The target is thioredoxin domain-containing protein 17.

Target sequence: MASCEEVSVSGYAEFTSAVRRLQGREIFALFSGSKDAGGESWCPDCVAAEPVVRSALNTLPEGAVFIYCQVGDRAYWKNKDNEFRKQLQLTAVPTLLKYGSPQKLVEEECLKPELVSMLFSED

Starting nanobody, numbered sequentially like the target: EVQLVESGGGVVQPGGSLRLSCVASRISFSLTFFAWYRQTPGNQRDWLATITPRSRQFYADSVKGRFTVSRDNAKNTVYLQMNSLRPEDTALYYCRDNAFSYWGQGTLVTVSS

Predicted starting complex, target first:
Amino acid sequence: MASCEEVSVSGYAEFTSAVRRLQGREIFALFSGSKDAGGESWCPDCVAAEPVVRSALNTLPEGAVFIYCQVGDRAYWKNKDNEFRKQLQLTAVPTLLKYGSPQKLVEEECLKPELVSMLFSED
Amino acid sequence: EVQLVESGGGVVQPGGSLRLSCVASRISFSLTFFAWYRQTPGNQRDWLATITPRSRQFYADSVKGRFTVSRDNAKNTVYLQMNSLRPEDTALYYCRDNAFSYWGQGTLVTVSS
Repeated sequence: MASCEEVSVSGYAEFTSAVRRLQGREIFALFSGSKDAGGESWCPDCVAAEPVVRSALNTLPEGAVFIYCQVGDRAYWKNKDNEFRKQLQLTAVPTLLKYGSPQKLVEEECLKPELVSMLFSED
Repeated sequence: EVQLVESGGGVVQPGGSLRLSCVASRISFSLTFFAWYRQTPGNQRDWLATITPRSRQFYADSVKGRFTVSRDNAKNTVYLQMNSLRPEDTALYYCRDNAFSYWGQGTLVTVSS
């Protein structure tokens, strides 16, 4: 909120609604395994990646929006036919991408601050 | 269809050098990130280097200063120049097309005296 607009969504329907509402904006999204009742993602790499990505948000282009997207529980994610895998061609969590671009970081790449900052830089 | 073919592996002595190549058949080669990984038996693949469409280069600490990633968009090829090789660099080396998460078949590098 302080350095950029952030939107939090859960599930594919909320993600697509957010993207449609933000039409015309530069959108960067982190896809993470959903947090359980205890407040922590079932995905250890996602837990590790979130603070790294959030620390880099001040490097986003002016006017960009960051979407934090919880993809679903582990069972949903393991279903190879889930909407994120089919529609966005995601293969792993965490995934950090620029929406509408083939450029993305996956898994341990999302834990590398210099790669995260690189993705947030405009090409 | 994207097809990635790594080559250039072999047996070298410690301190030696090798240049790995990854040839991609993808028409949009110049628009995507490529990464090099390596894998030892029984372990996960470890990220080594990433090169952007504009040839910005990023490295894991374990190889920084010794390995150089580069690309030749006209030849649809990504390279990994490996210098000052150590026995712990022995591994199967893969390139990866980050846009679609394709992997090559890998090329073996063995560093031994």

All structures and binding outcomes here are computed predictions, and none comes from an experiment.

## Mutant 1: F33A

F33A is predicted to weaken binding greatly. In the starting nanobody, Phe33 of CDR1 rests against the target's Gln103, Leu105, Met118 and Leu119, a largely hydrophobic patch. With alanine there, the complex cannot be modelled with confidence, probably because a methyl group covers too little of that surface. The starting design remains the parent sequence.

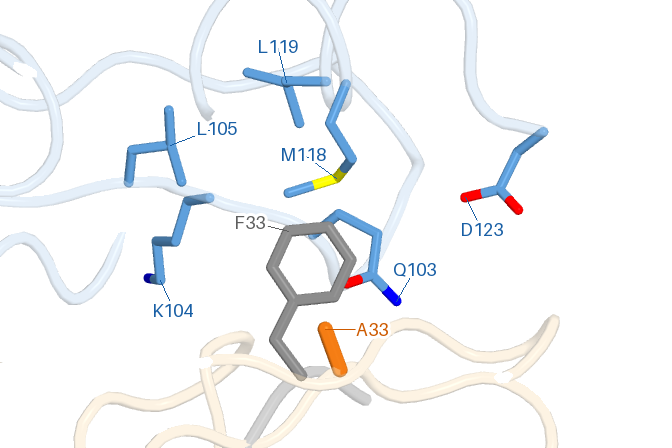
F33A beside target Gln103, Leu105, Met118 and Leu119, with the old side chain gray, the new one orange and target residues blue. Only one of the repeated predictions is pictured each time, with dashes for its possible hydrogen bonds; the discussion ignores those that don't recur across predictions.

## Mutant 2: T52S

Predicted affinity increases with T52S. Thr52, in CDR2, touches the target's Met118; serine keeps that contact and adds a hydrogen bond to Glu122. The binder's Pro53 and the backbone of its Arg54 now engage Glu122 too, while its Phe33 reaches target Lys104. Removing threonine's methyl group may let the loop settle closer. This mutant becomes the parent sequence.

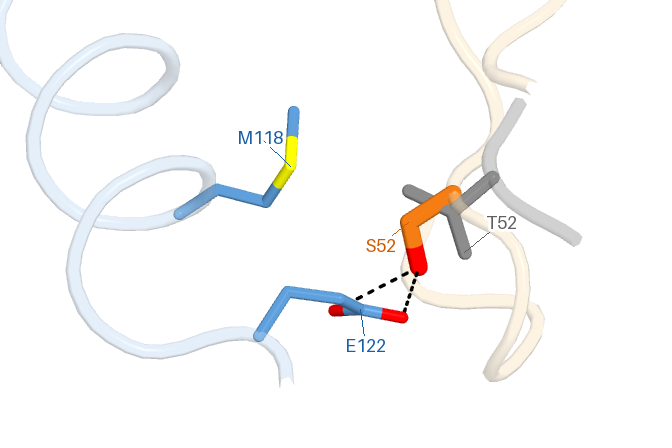
T52S with target Met118 and Glu122.

## Mutant 3: S101G

S101G leaves predicted affinity about the same. Ser101, in CDR3, touches and hydrogen-bonds to the target's Thr91, whereas glycine makes no lasting contact. Elsewhere, the binder's Leu31 and Phe33 gain backbone hydrogen bonds to target Gln103, Phe33 loses target Lys104, Leu105 and Leu119, and the binder's Asp46 comes near the like-charged target Glu108. These shifts may offset one another. The swap is not kept.

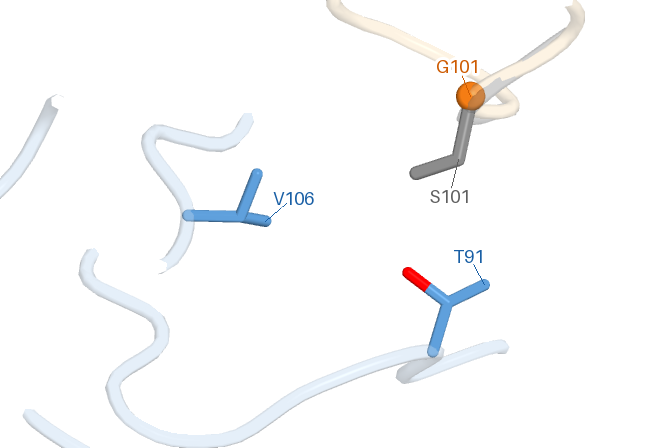
S101G with target Thr91 and Val106.

## Mutant 4: T32I

With T32I, predicted binding holds roughly steady. Thr32 of CDR1 only grazes the target's Pro102, and the larger, nonpolar isoleucine lies properly against it. However, the binder's Phe33 loses target Lys104, and its Arg96 loses a salt bridge to target Glu107. The added contact brings no net benefit, so Thr32 stays.

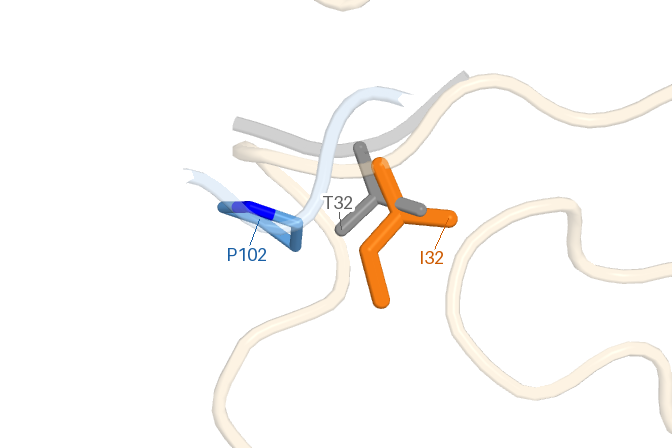
T32I with target Pro102.

## Mutant 5: R54V

R54V comes out far behind in the prediction. Arg54 of CDR2 lies along the target's Glu122 and Asp123, with a backbone hydrogen bond to the former and a salt bridge to the latter. Short, uncharged valine holds neither. The binder's Pro53 also lets go of Glu122, and its Arg56 of target Met118, suggesting that Arg54 helps seat the whole loop. Arginine is retained.

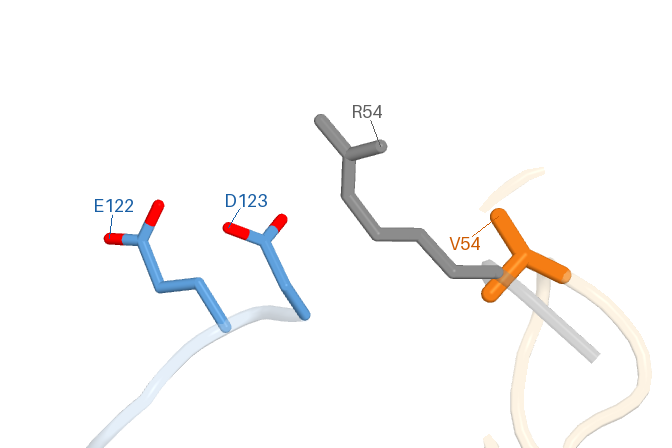
R54V with target Glu122 and Asp123.

## Mutant 6: S101T

S101T makes no appreciable difference to predicted affinity. Threonine keeps a hydroxyl group and, like serine, touches and hydrogen-bonds to the target's Thr91. The salt bridge from binder Arg54 to target Asp123 disappears at no evident cost, so that bridge alone probably does not explain the value of Arg54. The parent sequence is unchanged.

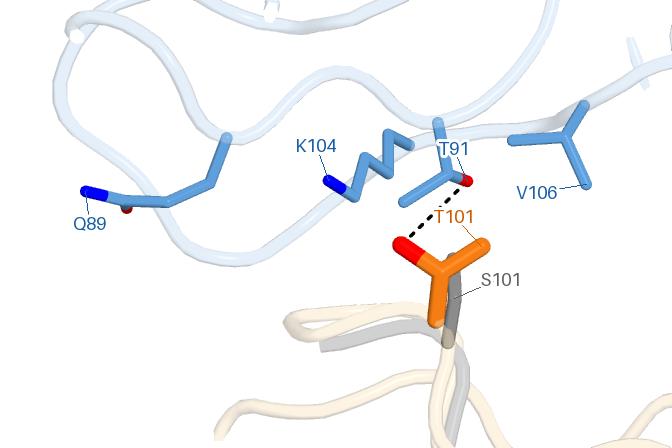
S101T with target Gln89, Thr91, Lys104 and Val106.

## Mutant 7: S101E

The prediction puts S101E about level with the parent sequence. Though longer and negatively charged, glutamate preserves serine's contact and hydrogen bond with the target's Thr91. Again the binder's Arg54 loses its bridge to target Asp123. With glycine, threonine and glutamate all tolerated, this CDR3 position appears to contribute little, and Ser101 stays.

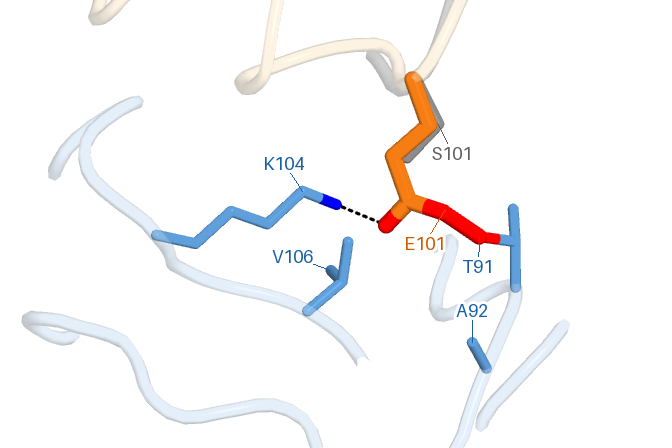
S101E with target Thr91, Ala92, Lys104 and Val106.

## Mutant 8: A99L

Predicted affinity decreases sharply with A99L. Ala99 of CDR3 sits against the target's Pro102 while forming a backbone hydrogen bond to Lys104. The leucine mutant yields no dependable model of the complex. A backbone bond requires a close approach, which a bulkier side chain plausibly obstructs. The swap is dropped.

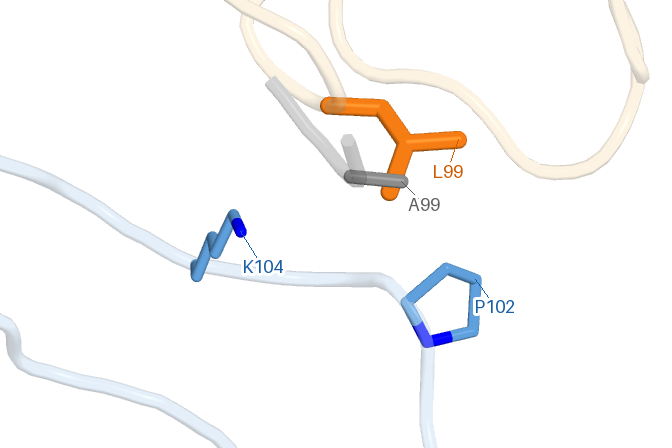
A99L with target Pro102 and Lys104.

## Mutant 9: F33H

F33H is predicted to diminish binding. Histidine retains phenylalanine's contacts with the target's Gln103 and Lys104 and adds a hydrogen bond to the Lys104 backbone, but gives up Leu105, Met118 and Leu119. A polar ring seems a poor match for these greasy neighbours, even with the extra bond. The swap is not adopted.

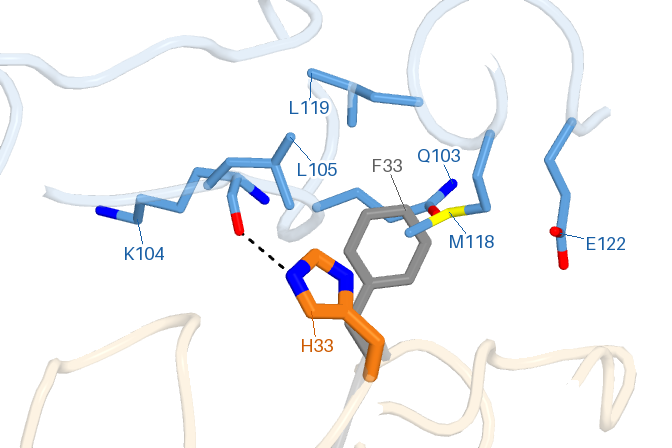
F33H with target Gln103, Lys104, Leu105, Met118 and Leu119.

## Mutant 10: R56E

R56E is predicted to weaken binding severely. In the parent sequence, Arg56 of CDR2 leans on the target's Met118, hydrogen-bonds to Ser121 and forms a salt bridge with Glu122. With glutamate, the binder has no reliable placement. Reversing the charge likely turns attraction to this acidic end of the target into repulsion. Arg56 remains.

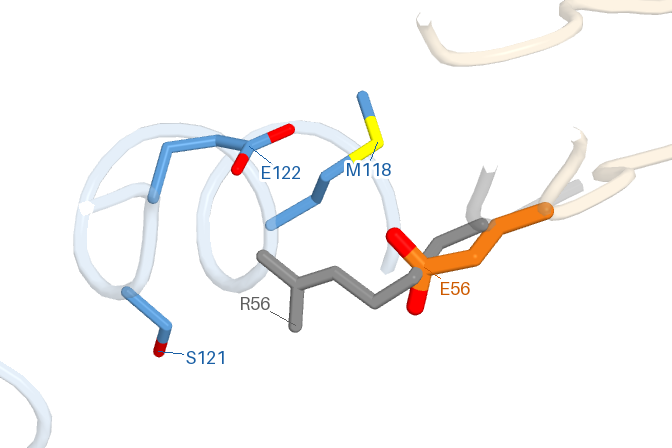
R56E with target Met118, Ser121 and Glu122.

## Mutant 11: F33D

F33D comes out behind in the prediction. In place of phenylalanine's broad contact with the target, aspartate makes only a hydrogen bond to Gln103, and the binder's Pro53 loses target Glu122. Carboxylates are costly to pull out of water, which probably makes aspartate unsuitable beside the target's methionine and leucines. The parent sequence stands.

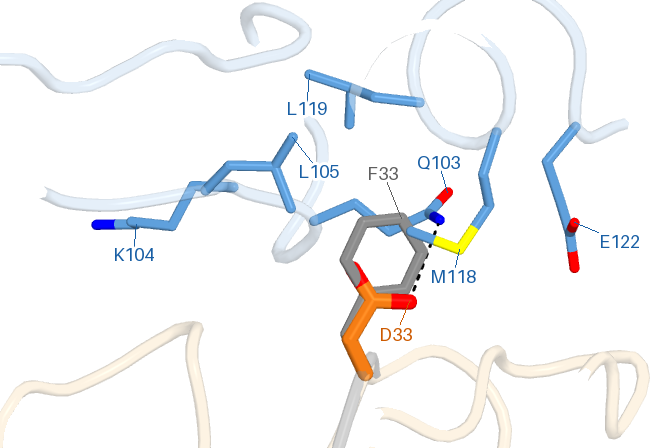
F33D with target Gln103, Leu105, Met118 and Leu119.

## Mutant 12: N98Q

N98Q brings a large decrease in predicted affinity. Asn98 of CDR3 hydrogen-bonds to both the backbone of target Lys104 and target Glu109. Glutamine offers the same amide one carbon farther out, yet the modelled complex becomes unreliable. Hydrogen bonds are sensitive to distance and angle, so this site seems to need asparagine's exact reach. Asn98 is kept.

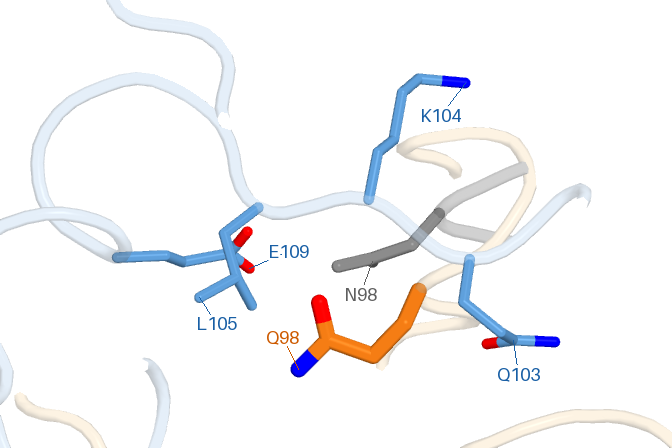
N98Q with target Gln103, Lys104, Leu105 and Glu109.

## Mutant 13: L31S

Predicted affinity is essentially unchanged by L31S. Leu31 of CDR1 rests on the target's Pro102, while the smaller, polar serine merely brushes Pro102 and Gln103. Together with T32I, this suggests that CDR1 gains little from covering that proline. The swap is not carried forward.

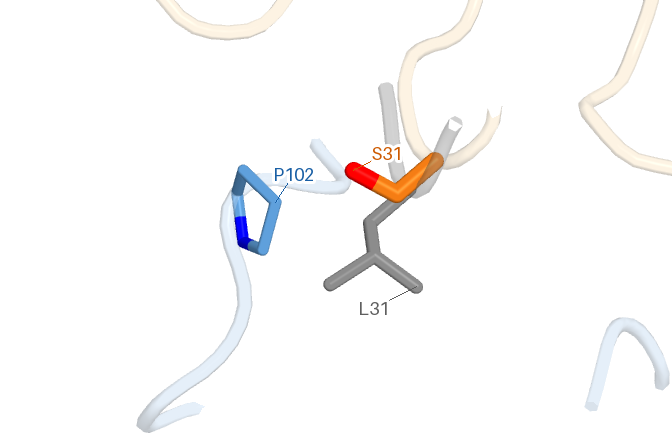
L31S with target Pro102.

## Mutant 14: R56L

The R56L mutant falls far behind in the prediction. Leucine could in principle replace arginine's contact with the target's Met118, but it cannot bond to Ser121 or Glu122, and no trustworthy complex emerges. Since leucine is neutral, repulsion cannot be the only way to lose here: arginine's charge and reach appear valuable in themselves. The swap is discarded.

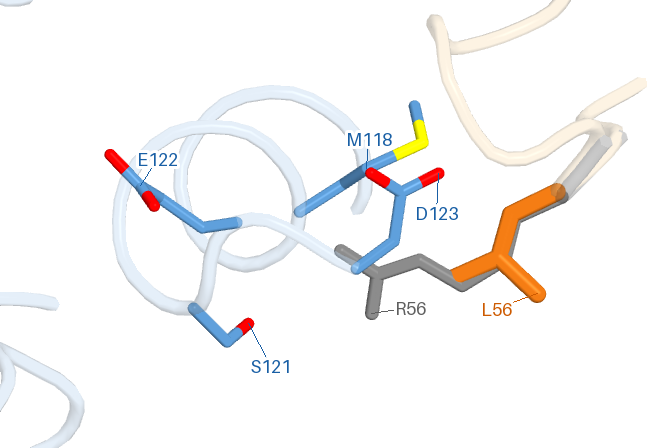
R56L with target Met118, Ser121, Glu122 and Asp123.

## Mutant 15: F33I

F33I is predicted to boost binding greatly. Isoleucine keeps phenylalanine's contacts with the target's Gln103 and Met118 but drops Lys104, Leu105 and Leu119, so the contacts alone do not explain the gain. One possibility is that a compact, branched side chain fits more comfortably than a flat ring, while supplying hydrophobic bulk that alanine, histidine and aspartate lack. This mutant, which also carries T52S, becomes the parent sequence.

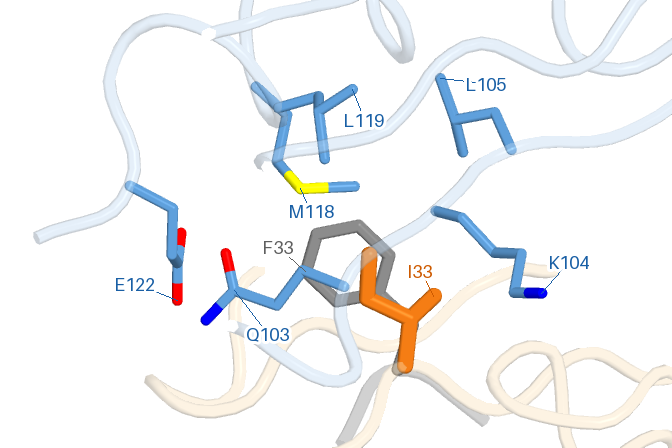
F33I with target Gln103, Lys104, Leu105, Met118 and Leu119.

## Mutant 16: R56Y

With R56Y, predicted affinity decreases. In the current parent sequence, Arg56 lies against the target's Met118, hydrogen-bonds to its backbone and pairs with Glu122. Tyrosine makes no persistent contact, and the binder's Ser52 also loses its hydrogen bond to Glu122. Size and a hydroxyl group apparently cannot replace a flexible, positively charged side chain. Arg56 stays.

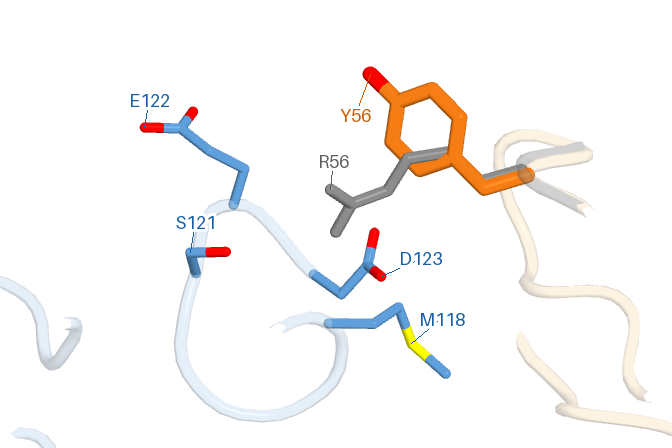
R56Y with target Met118, Ser121, Glu122 and Asp123.

## Mutant 17: R96S

R96S is predicted to diminish binding. Arg96 of CDR3 touches the target's Val106 and forms a salt bridge with Glu107; serine holds on to neither. The binder's Phe100 also loses target Gln89, and new contact between framework Tyr37 and target Glu109 does not compensate. The Arg96 bridge vanished harmlessly in T32I, so the long side chain may matter as well as its charge. The swap is rejected.

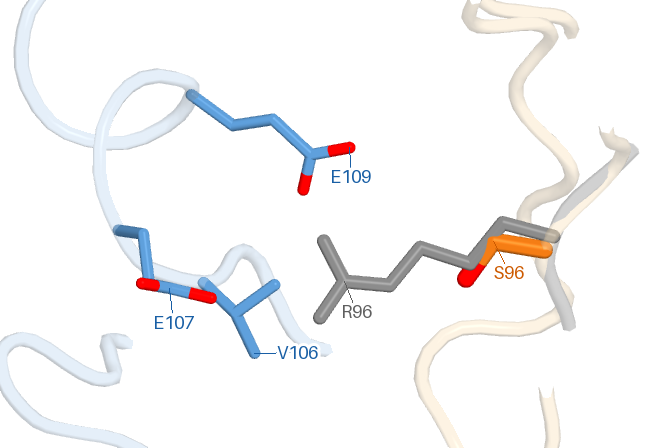
R96S with target Val106, Glu107 and Glu109.

## What the target wants

The best design carries T52S+F33I. It comes out far ahead of the starting nanobody in the prediction, with a confidently modelled interface.

Final sequence: EVQLVESGGGVVQPGGSLRLSCVASRISFSLTIFAWYRQTPGNQRDWLATISPRSRQFYADSVKGRFTVSRDNAKNTVYLQMNSLRPEDTALYYCRDNAFSYWGQGTLVTVSS

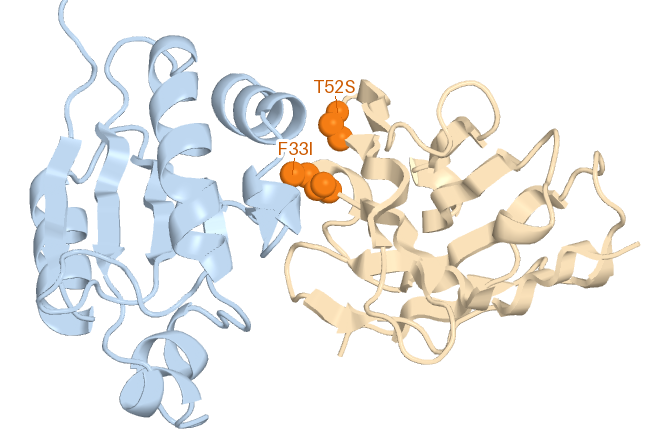
The final complex, with the target pale blue, the binder pale orange and the side chains that differ from the start as orange spheres.

The predictions favor a medium-sized, branched hydrophobic side chain at binder position 33, against the target's Gln103 and Met118. The binder's Trp47, Thr50 and Phe58 cover the nearby target Leu115, and its Tyr37 bonds to target Glu109, although none of these was varied.

Facing the target's acidic Glu122 and Asp123, the predictions favor a small serine at binder position 52 and long, positive arginines at 54 and 56. In CDR3, they favor Arg96 beside target Val106 and Glu107, the short amide of Asn98 between target Lys104 and Glu109, and little Ala99 against target Pro102. Binder positions 31, 32 and 101 tolerate the swaps tried, without benefit.

The changes to avoid, according to the predictions, are tiny or polar side chains at binder position 33, loss of any of those arginines, and extra length or bulk at 98 and 99.